Engineer: The target is large ribosomal subunit protein eL31: MAPAKKGGEKKKGRSAINEVVTREYTINIHKRIHGVGFKKRAPRALKEIRKFAMKEMGTPDVRIDTRLNKAVWAKGIRNVPYRIRVRLSRKRNEDEDSPNKLYTLVTYVPVTTFKGLQTVNVDEN

The starting binder is a nanobody: QVQLVESGGGLVQPGGSLRLSCAASGFTFSKGHFSWVRQAPGEGFEWVSSINEFGSTADGDSAKGRFTTSRDDAKNTLYLQMSNLQPEDTGVYYCATVVFYSLDDDSDSWGQGTQVTVSS

Predicted complex (target, then binder):
């Protein structure tokens, strides 16, 4: 009877989804669009949100939820929100033809106040 | 250099329809994220709708149920189909683009706009 083959072993973590994580952030949009003309503020805000997500989650594949897009644009061009609460979710890409195994979904978190909000992990357990 | 040219505006009666076009050049159209924005006389700019590089749309409250945004990547053209137009829809309609793979400010642009007038 041959023993089972031992491969290289990974530690089994309790978050077995070791590359799947969700965090909420408050992004200071005003700081990131400082000096940008009114017509370009909303487009630049979306670029900065995507860049933030790529940096924080380490994925080049970042997908912006349509409700977040609406939140950036809906108050008018001059009224791009100064701060926005977002949820960054790094997920497995089920498309095996994709060059990226992971992607980050950025969703909008509606809040009535930003006072006291901190970066938090959103635990699914 | 990025260029956006809107067309298709005009005078229409209440309840009528128009299809606006935005011809784009100077960048890879299939990579563009586009928005329609309008400005009524004496008002600020109002976001109408957006369409991303994957074809997914987001609509402003004024557009919901009446306007459809689409893109034809083979023709490098963005469309806004407007129906059931009302006098409140009168204004200049602009297309704007953001190209997410570049932070170059020249890749983000607005067109000159096309006038839509809905006579009461």
């Amino acid at each position: 009877m041959a023993p089972a083959k031992k491969g290289g072993e990974k530690k089994k973590g309790r978050s077995a989804i070791n590359e799947v994580v969700t965090r909420e952030y408050t992004i200071n949009i005003h700081k990131r669009i400082h000096g940008v003309g009114f017509k370009k503020r909303a487009p630049r805000a979306l670029k900065e949100i995507r860049k933030f997500a790529m940096k924080e989650m380490g994925t080049p594949d970042v997908r912006i939820d349509t409700r977040l897009n609406k939140a950036v644009w809906a108050k008018g061009i001059r009224n791009v929100p100064y701060r926005i609460r977002v949820r960054l979710s790094r997920k497995r890409n089920e498309d095996e033809d994709s060059p990226n195994k992971l992607y980050t979904l950025v969703t909008y978190v509606p809040v009535t106040t930003f006072k006291g909000l901190q970066t938090v992990n959103v635990d699914e357990n | 250099q990025v260029q956006l040219v809107e067309s298709g505006g005009g005078l229409v009666q209440p309840g009528g329809s128009l299809r606006l076009s935005c011809a784009a050049s100077g960048f890879t159209f299939s990579k563009g994220h586009f928005s329609w924005v309008r400005q009524a006389p004496g008002e600020g700019f109002e976001w109408v709708s957006s369409i991303n590089e994957f074809g997914s749309t987001a609509d402003g409250d004024s557009a919901k149920g009446r306007f459809t945004t689409s893109r034809d990547d083979a023709k490098n053209t963005l469309y806004l189909q407007m129906s059931n137009l009302q006098p409140e829809d009168t204004g200049v309609y602009y297309c704007a683009t953001v190209v997410f793979y570049s932070l170059d400010d020249d890749s983000d642009s607005w067109g000159q706009g096309t006038q839509v007038t809905v006579s009461s």

Where do they meet?

Analyst: On a mostly helical target surface, where basic Lys39, Lys40, Arg44, Lys47, Arg50 and Lys70 accompany hydrophobic Leu46, Trp73 and Ile77. The nanobody uses both its framework and its CDR loops. Numbering is sequential along each chain, with no antibody scheme. All structures and binding outcomes here are predictions, with no measurements behind them.

Engineer: Is p.Ser35Lys in the binder an upgrade?

Analyst: No, a large predicted downgrade. In the parent, the best design so far, Ser35 of CDR1 rests against target Trp73. The lysine mutant has no reliable pose, so its contacts are unknown, but a long, charged side chain probably fits poorly beside that ring.

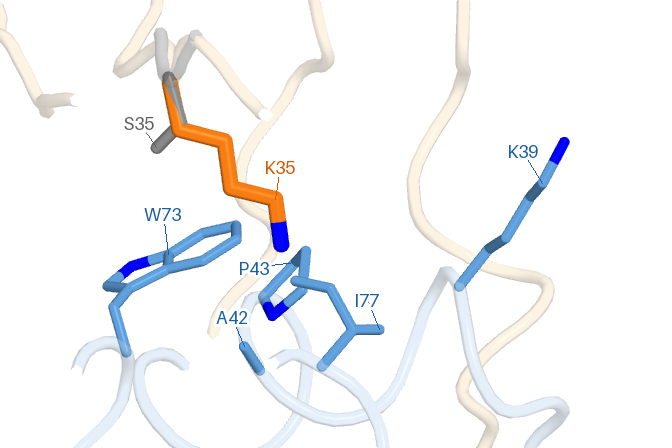
The p.Ser35Lys mutant laid onto the parent's pose, with the old side chain gray, the new one orange, and target residues including Trp73 and Ile77 blue. Here and below, any dashes link polar atoms that lie close in one sampled model; the text counts only contacts that most of the models share.

Engineer: Should I expect p.Ser50Gly to boost binding?

Analyst: No, expect no change. Ser50 in CDR2 only grazes target Asn69 and Trp73, and glycine grazes Thr66. Backbone hydrogen bonds to target Thr66 and Lys70 appear elsewhere while some packing is lost, so the changes may cancel. The parent stays.

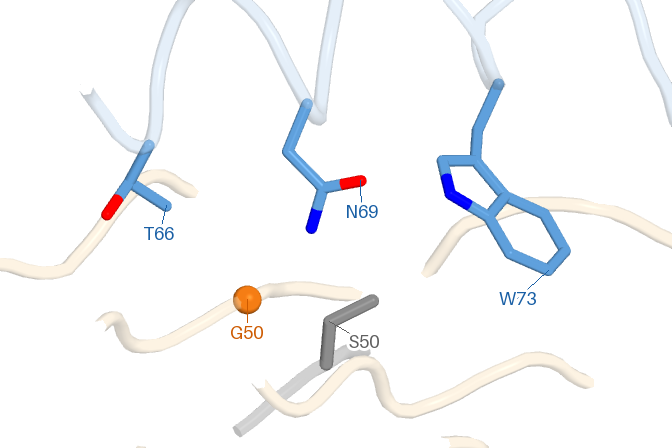
The p.Ser50Gly swap beside target Thr66, Asn69 and Trp73.

Engineer: Assume p.Glu53Thr + p.Asp104Arg were introduced. Is binding predicted to drop?

Analyst: Yes, it's predicted to drop. In the parent, Glu53 in CDR2 brushes target Arg50, and Asp104 in CDR3 brushes target Lys47. The mutant cannot be placed with confidence. Removing acids and adding arginine plausibly suits this basic surface badly, though neither swap can be blamed alone.

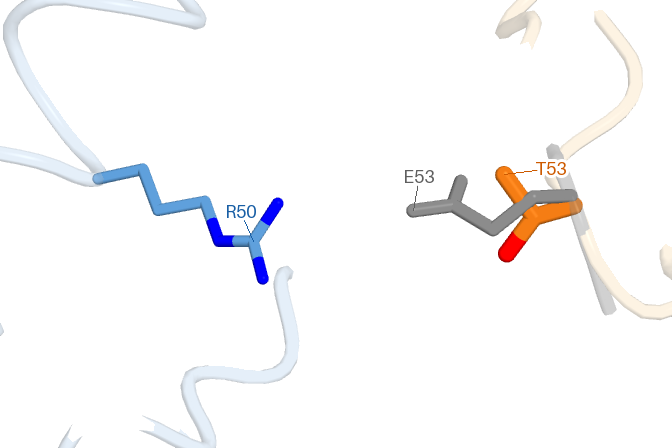
The p.Glu53Thr swap near target Arg50, with the mutant laid onto the parent's pose.

Engineer: Can you tell me whether p.Asn52Leu improves or worsens binding?

Analyst: It improves predicted binding. Asn52 in CDR2 has no lasting contact, whereas leucine lies against target Asp65, Thr66 and Asn69. Burying its nonpolar surface seems to outweigh losing the salt bridge from binder Asp61 to target Lys70. This mutant becomes the parent.

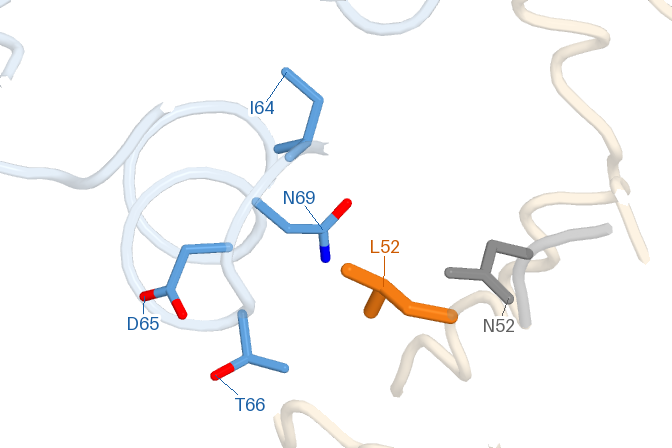
The p.Asn52Leu swap with target Ile64, Asp65, Thr66 and Asn69.

Engineer: Predict the direction in which p.Asp59Ser shifts affinity.

Analyst: Neither direction; affinity is predicted to hold. Both side chains at this CDR2 position only skim target Lys70, which may explain the indifference. Binder Glu53 gains a salt bridge to target Arg50 without evident benefit, and the swap is not kept.

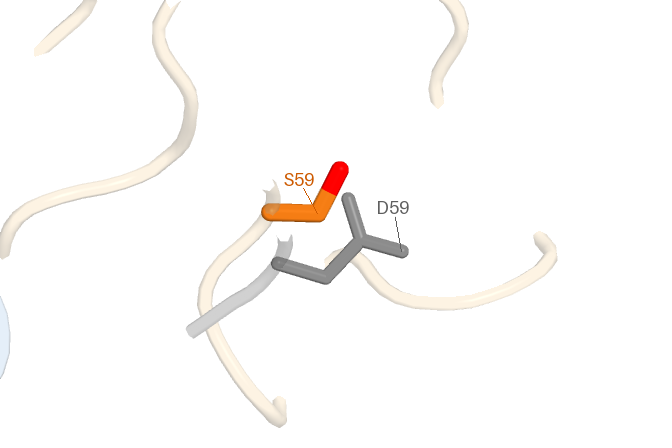
The p.Asp59Ser swap, with no target residue close enough to draw.

Engineer: Is p.Ser50Thr an upgrade?

Analyst: No, a predicted downgrade. In this parent, Ser50 hydrogen-bonds to target Asn69. Threonine keeps that bond and adds packing there, and further contacts appear elsewhere, so the contacts don't explain the decline. The extra methyl group may crowd a tight space.

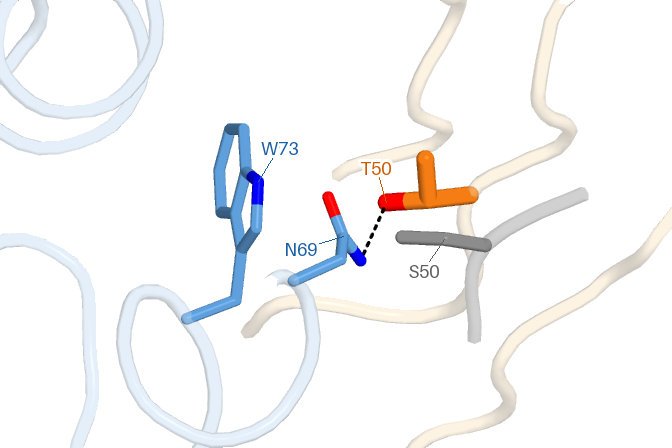
The p.Ser50Thr swap beside target Asn69 and Trp73.

Engineer: Should I expect p.Thr57Arg to boost binding?

Analyst: No, expect no change. Threonine and arginine alike make only glancing contact with target Thr66, suggesting that this CDR2 position is peripheral. Binder Glu53 and Asp61 gain salt bridges to target Arg50 and Lys70 respectively, but the parent stays.

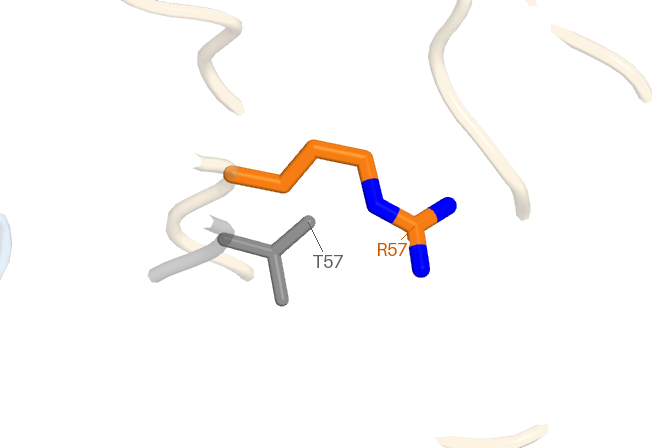
The p.Thr57Arg swap, with no target residue within drawing distance.

Engineer: Assume p.Val98Ile were introduced. Is binding predicted to drop?

Analyst: No, it's predicted to stay level. Val98 in CDR3 sits against target Pro43 and Lys47, and isoleucine does the same. Both are branched and nonpolar, and the added carbon finds no new partner. Valine remains.

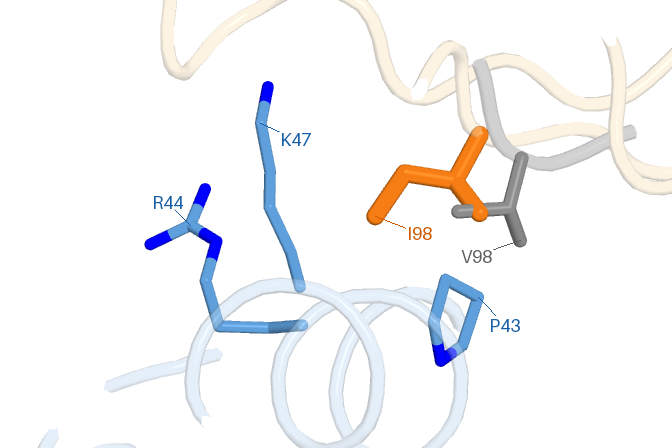
The p.Val98Ile swap with target Pro43, Arg44 and Lys47.

Engineer: Does p.Ser50Pro + p.Ala58Asp improve or worsen binding?

Analyst: It greatly worsens predicted binding. The parent's Ser50 hydrogen-bonds to target Asn69 and its Ala58, also in CDR2, leans on target Thr66; the mutant has no dependable pose. Proline could distort the backbone, and aspartate could bury a charge, but their effects can't be separated.

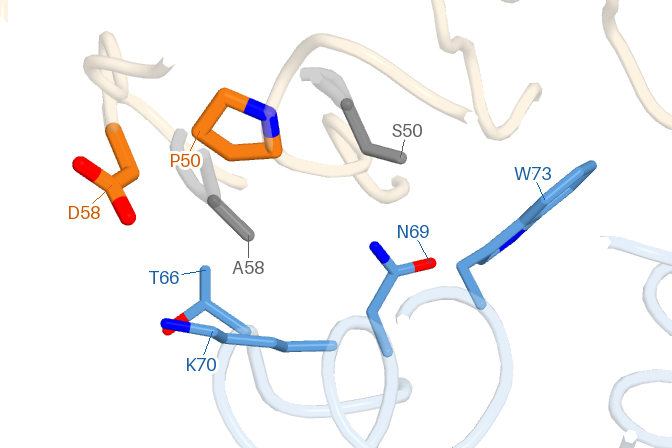
The p.Ser50Pro + p.Ala58Asp mutant laid onto the parent's pose, near target Thr66, Asn69, Lys70 and Trp73.

Engineer: Which way does p.Ser50Met shift affinity?

Analyst: Downward; predicted affinity drops sharply. Methionine removes the hydroxyl that bonds to target Asn69, and no trustworthy pose emerges. Since glycine is tolerated in the starting design and threonine hurts despite keeping the bond, limited room is the likelier cause.

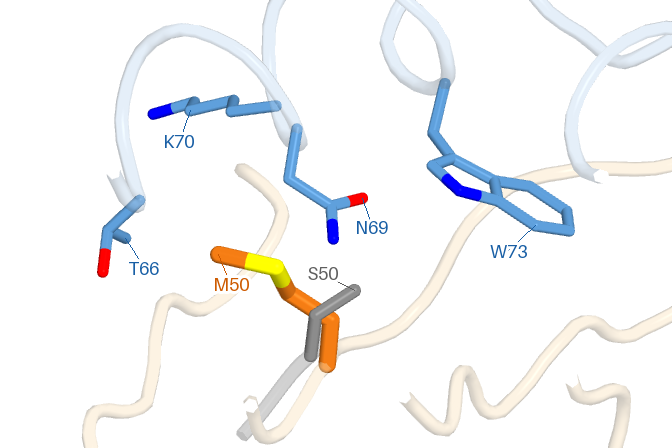
The p.Ser50Met swap with target Thr66, Asn69, Lys70 and Trp73.

Engineer: Is p.Tyr101Trp an upgrade?

Analyst: No, more of a sidegrade in the predictions. Tyr101 in CDR3 hardly reaches target Arg50, and tryptophan holds no consistent contact, so neither ring seems to contribute much. The salt bridges from binder Glu53 and Asp61 appear again, but the parent stays.

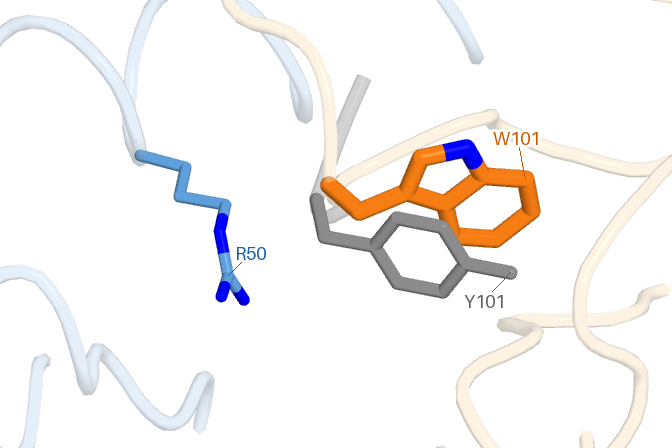
The p.Tyr101Trp swap near target Arg50.

Engineer: Should I expect p.Phe100Val + p.Asp108Glu to boost binding?

Analyst: Yes, a boost is predicted, and both CDR3 swaps enter the parent. Valine keeps Phe100's packing against target Arg50 but gives up a backbone hydrogen bond to it and the contact with Leu46. Binder Asp108 only skirts the target, whereas glutamate lies along target Lys40, Pro43 and Arg44 and forms salt bridges with Arg44 and Lys47. Binder His33 also gains packing against target Leu46, and both His33 and Glu53 engage target Arg50. Glutamate's longer reach is a plausible explanation, but neither swap is isolated.

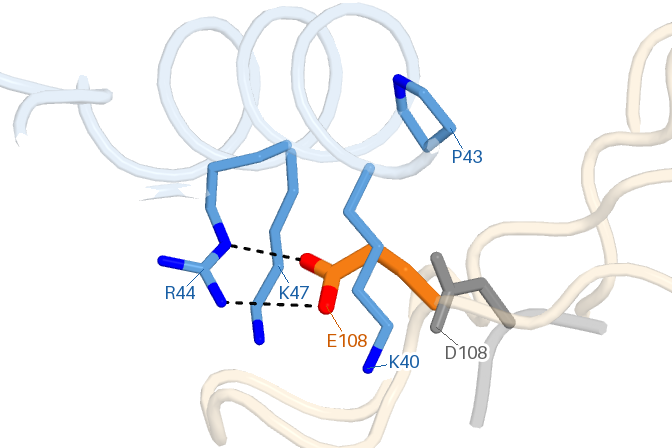
The p.Asp108Glu swap with target Lys40, Pro43, Arg44 and Lys47.

Engineer: Assume p.Ala58Gln were introduced. Is binding predicted to drop?

Analyst: Yes, predicted to drop. Glutamine retains alanine's contact with target Thr66, hydrogen-bonds to that residue's backbone and reaches target Lys70. Those gains don't account for the result. Confining a flexible polar side chain may cost more than it returns.

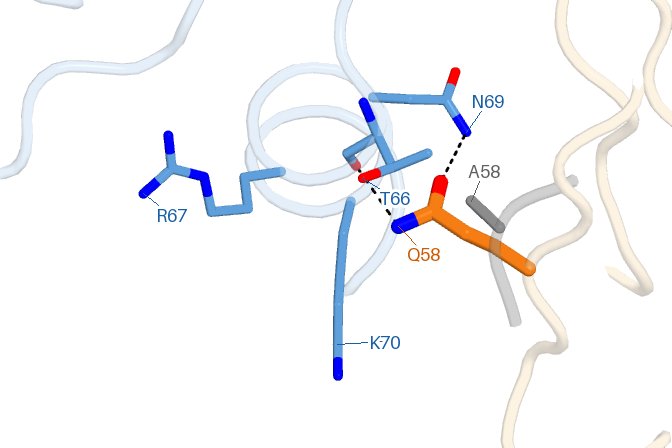
The p.Ala58Gln swap beside target Thr66, Arg67, Asn69 and Lys70.

Engineer: Can you tell me whether p.Glu53Tyr improves or worsens binding?

Analyst: The prediction is that it worsens it. This parent's Glu53 forms a salt bridge with target Arg50, while tyrosine settles against target Arg63 instead. Binder His33 picks up target Ile64, but the new packing apparently cannot replace the charge pairing.

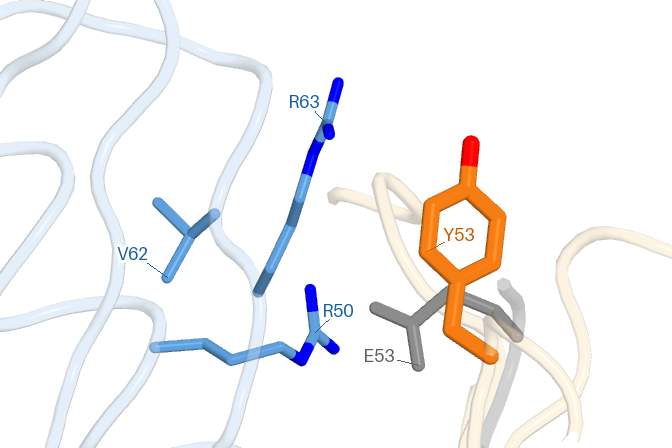
The p.Glu53Tyr swap with target Arg50, Val62 and Arg63.

Engineer: Predict the direction in which p.Leu52Asp shifts affinity.

Analyst: Downward; affinity is expected to fall. Leu52 now nestles against target Ile64 and Thr66, whereas aspartate scarcely meets Ile64. Binder Val100 gains packing, but hydrogen bonds to target Arg50 and Lys47 disappear. With asparagine and aspartate both trailing leucine, this spot seems to prefer a nonpolar side chain.

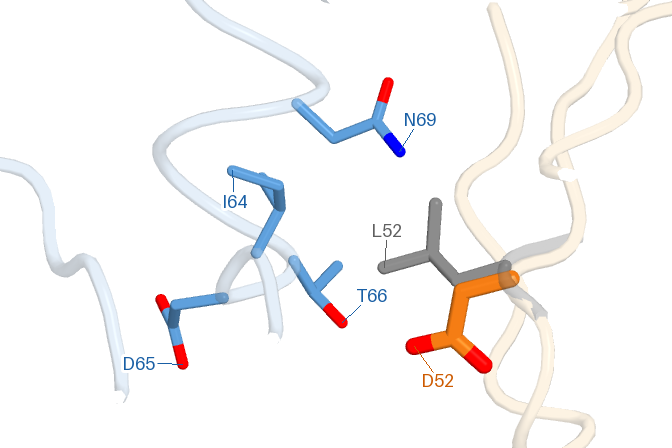
The p.Leu52Asp swap beside target Ile64, Asp65, Thr66 and Asn69.

Engineer: Is p.Phe54Tyr an upgrade?

Analyst: Yes, a predicted upgrade, and it becomes the parent. Either ring at this CDR2 position lies against target Arg63, so the contacts leave the gain unexplained. The added hydroxyl may suit the polar surroundings better.

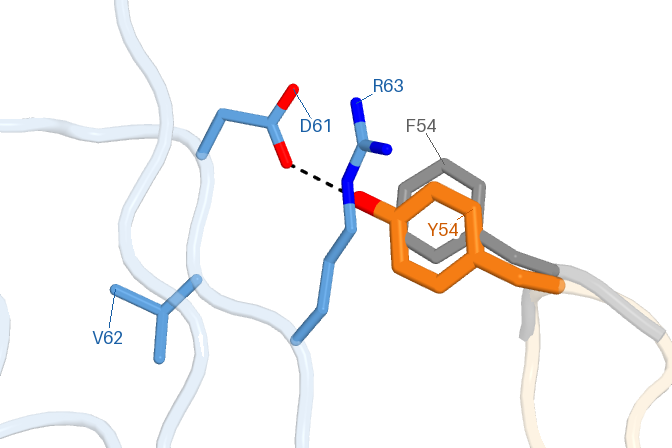
The p.Phe54Tyr swap with target Asp61, Val62 and Arg63.

Engineer: Should I expect p.Ser35Gly to boost binding?

Analyst: No, expect a steep decline. Ser35 here both touches and hydrogen-bonds to target Trp73. Glycine does neither, although binder Val37 gains contact with target Ile77. Given that lysine also fares badly, the position appears to need a small polar side chain.

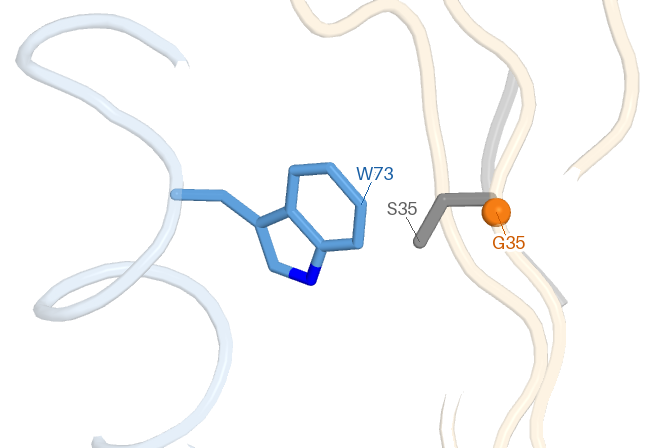
The p.Ser35Gly swap beside target Trp73.

Engineer: Assume p.Val100Phe + p.Leu103Ala were introduced. Is binding predicted to drop?

Analyst: No, it's predicted to stay level, so the parent stands. Valine meets only target Arg50, while phenylalanine also covers Leu46, Lys47 and Ile64. Further along CDR3, Leu103 has no stable contact and alanine just brushes target Lys47. Losses may offset the gains: binder His33, Leu52 and Glu108 lose interactions with target Arg50, Ile64 and Lys47 respectively. Restoring phenylalanine without a decline hints that Glu108 drives the earlier boost, though the accompanying alanine prevents a clean conclusion.

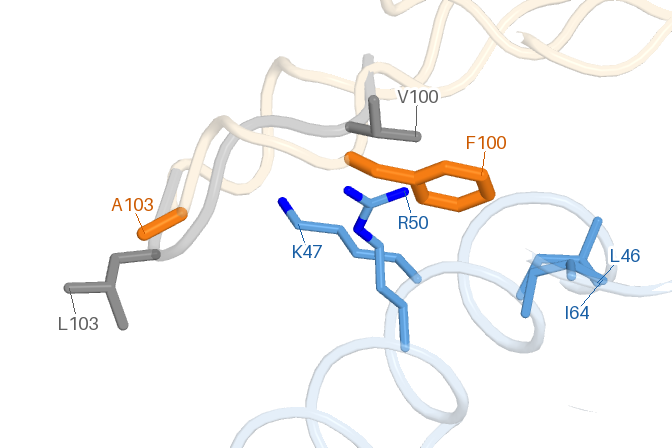
The p.Val100Phe + p.Leu103Ala swaps with target Leu46, Lys47, Arg50 and Ile64.

Engineer: Which design is best overall?

Analyst: The one carrying p.Asn52Leu + p.Phe54Tyr + p.Phe100Val + p.Asp108Glu: QVQLVESGGGLVQPGGSLRLSCAASGFTFSKGHFSWVRQAPGEGFEWVSSILEYGSTADGDSAKGRFTTSRDDAKNTLYLQMSNLQPEDTGVYYCATVVVYSLDDDSESWGQGTQVTVSS

It is predicted to bind far better than the starting nanobody, with moderate confidence in the modelled interface.

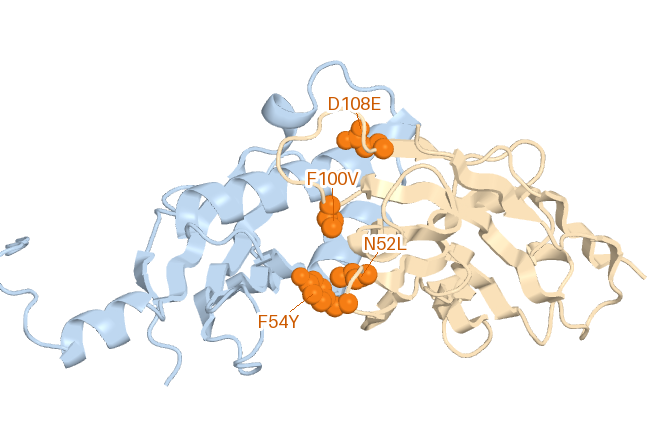
The whole final complex, with the target pale blue, the binder pale orange, and side chains that differ from the start as orange spheres.

Engineer: What does this target want from a binder?

Analyst: The predictions favor hydrophobic packing flanked by acids that reach the target's basic residues. Binder Val37, Phe45, Trp47 and Trp110 cover the region around target Trp73 and Ile77, though no swap tests them. Binder Glu108 pairs with target Arg44 and Lys47, Glu53 with target Arg50, and Asp61 with target Lys70, while His33 hydrogen-bonds to target Arg50 and Asn69.

They also favor nonpolar leucine at binder position 52 against target Ile64, tyrosine at 54 against target Arg63, and valine or isoleucine at 98 against target Pro43. Small residues do best elsewhere in the binder: serine at 35 beside target Trp73, serine or possibly glycine at 50 near target Asn69, and alanine at 58 on target Thr66.

They disfavor enlarging binder positions 35, 50 or 58, stripping the side chain from 35, putting an acid at 52, or giving up the acid at 53. Extra contacts alone are no assurance of better predicted binding.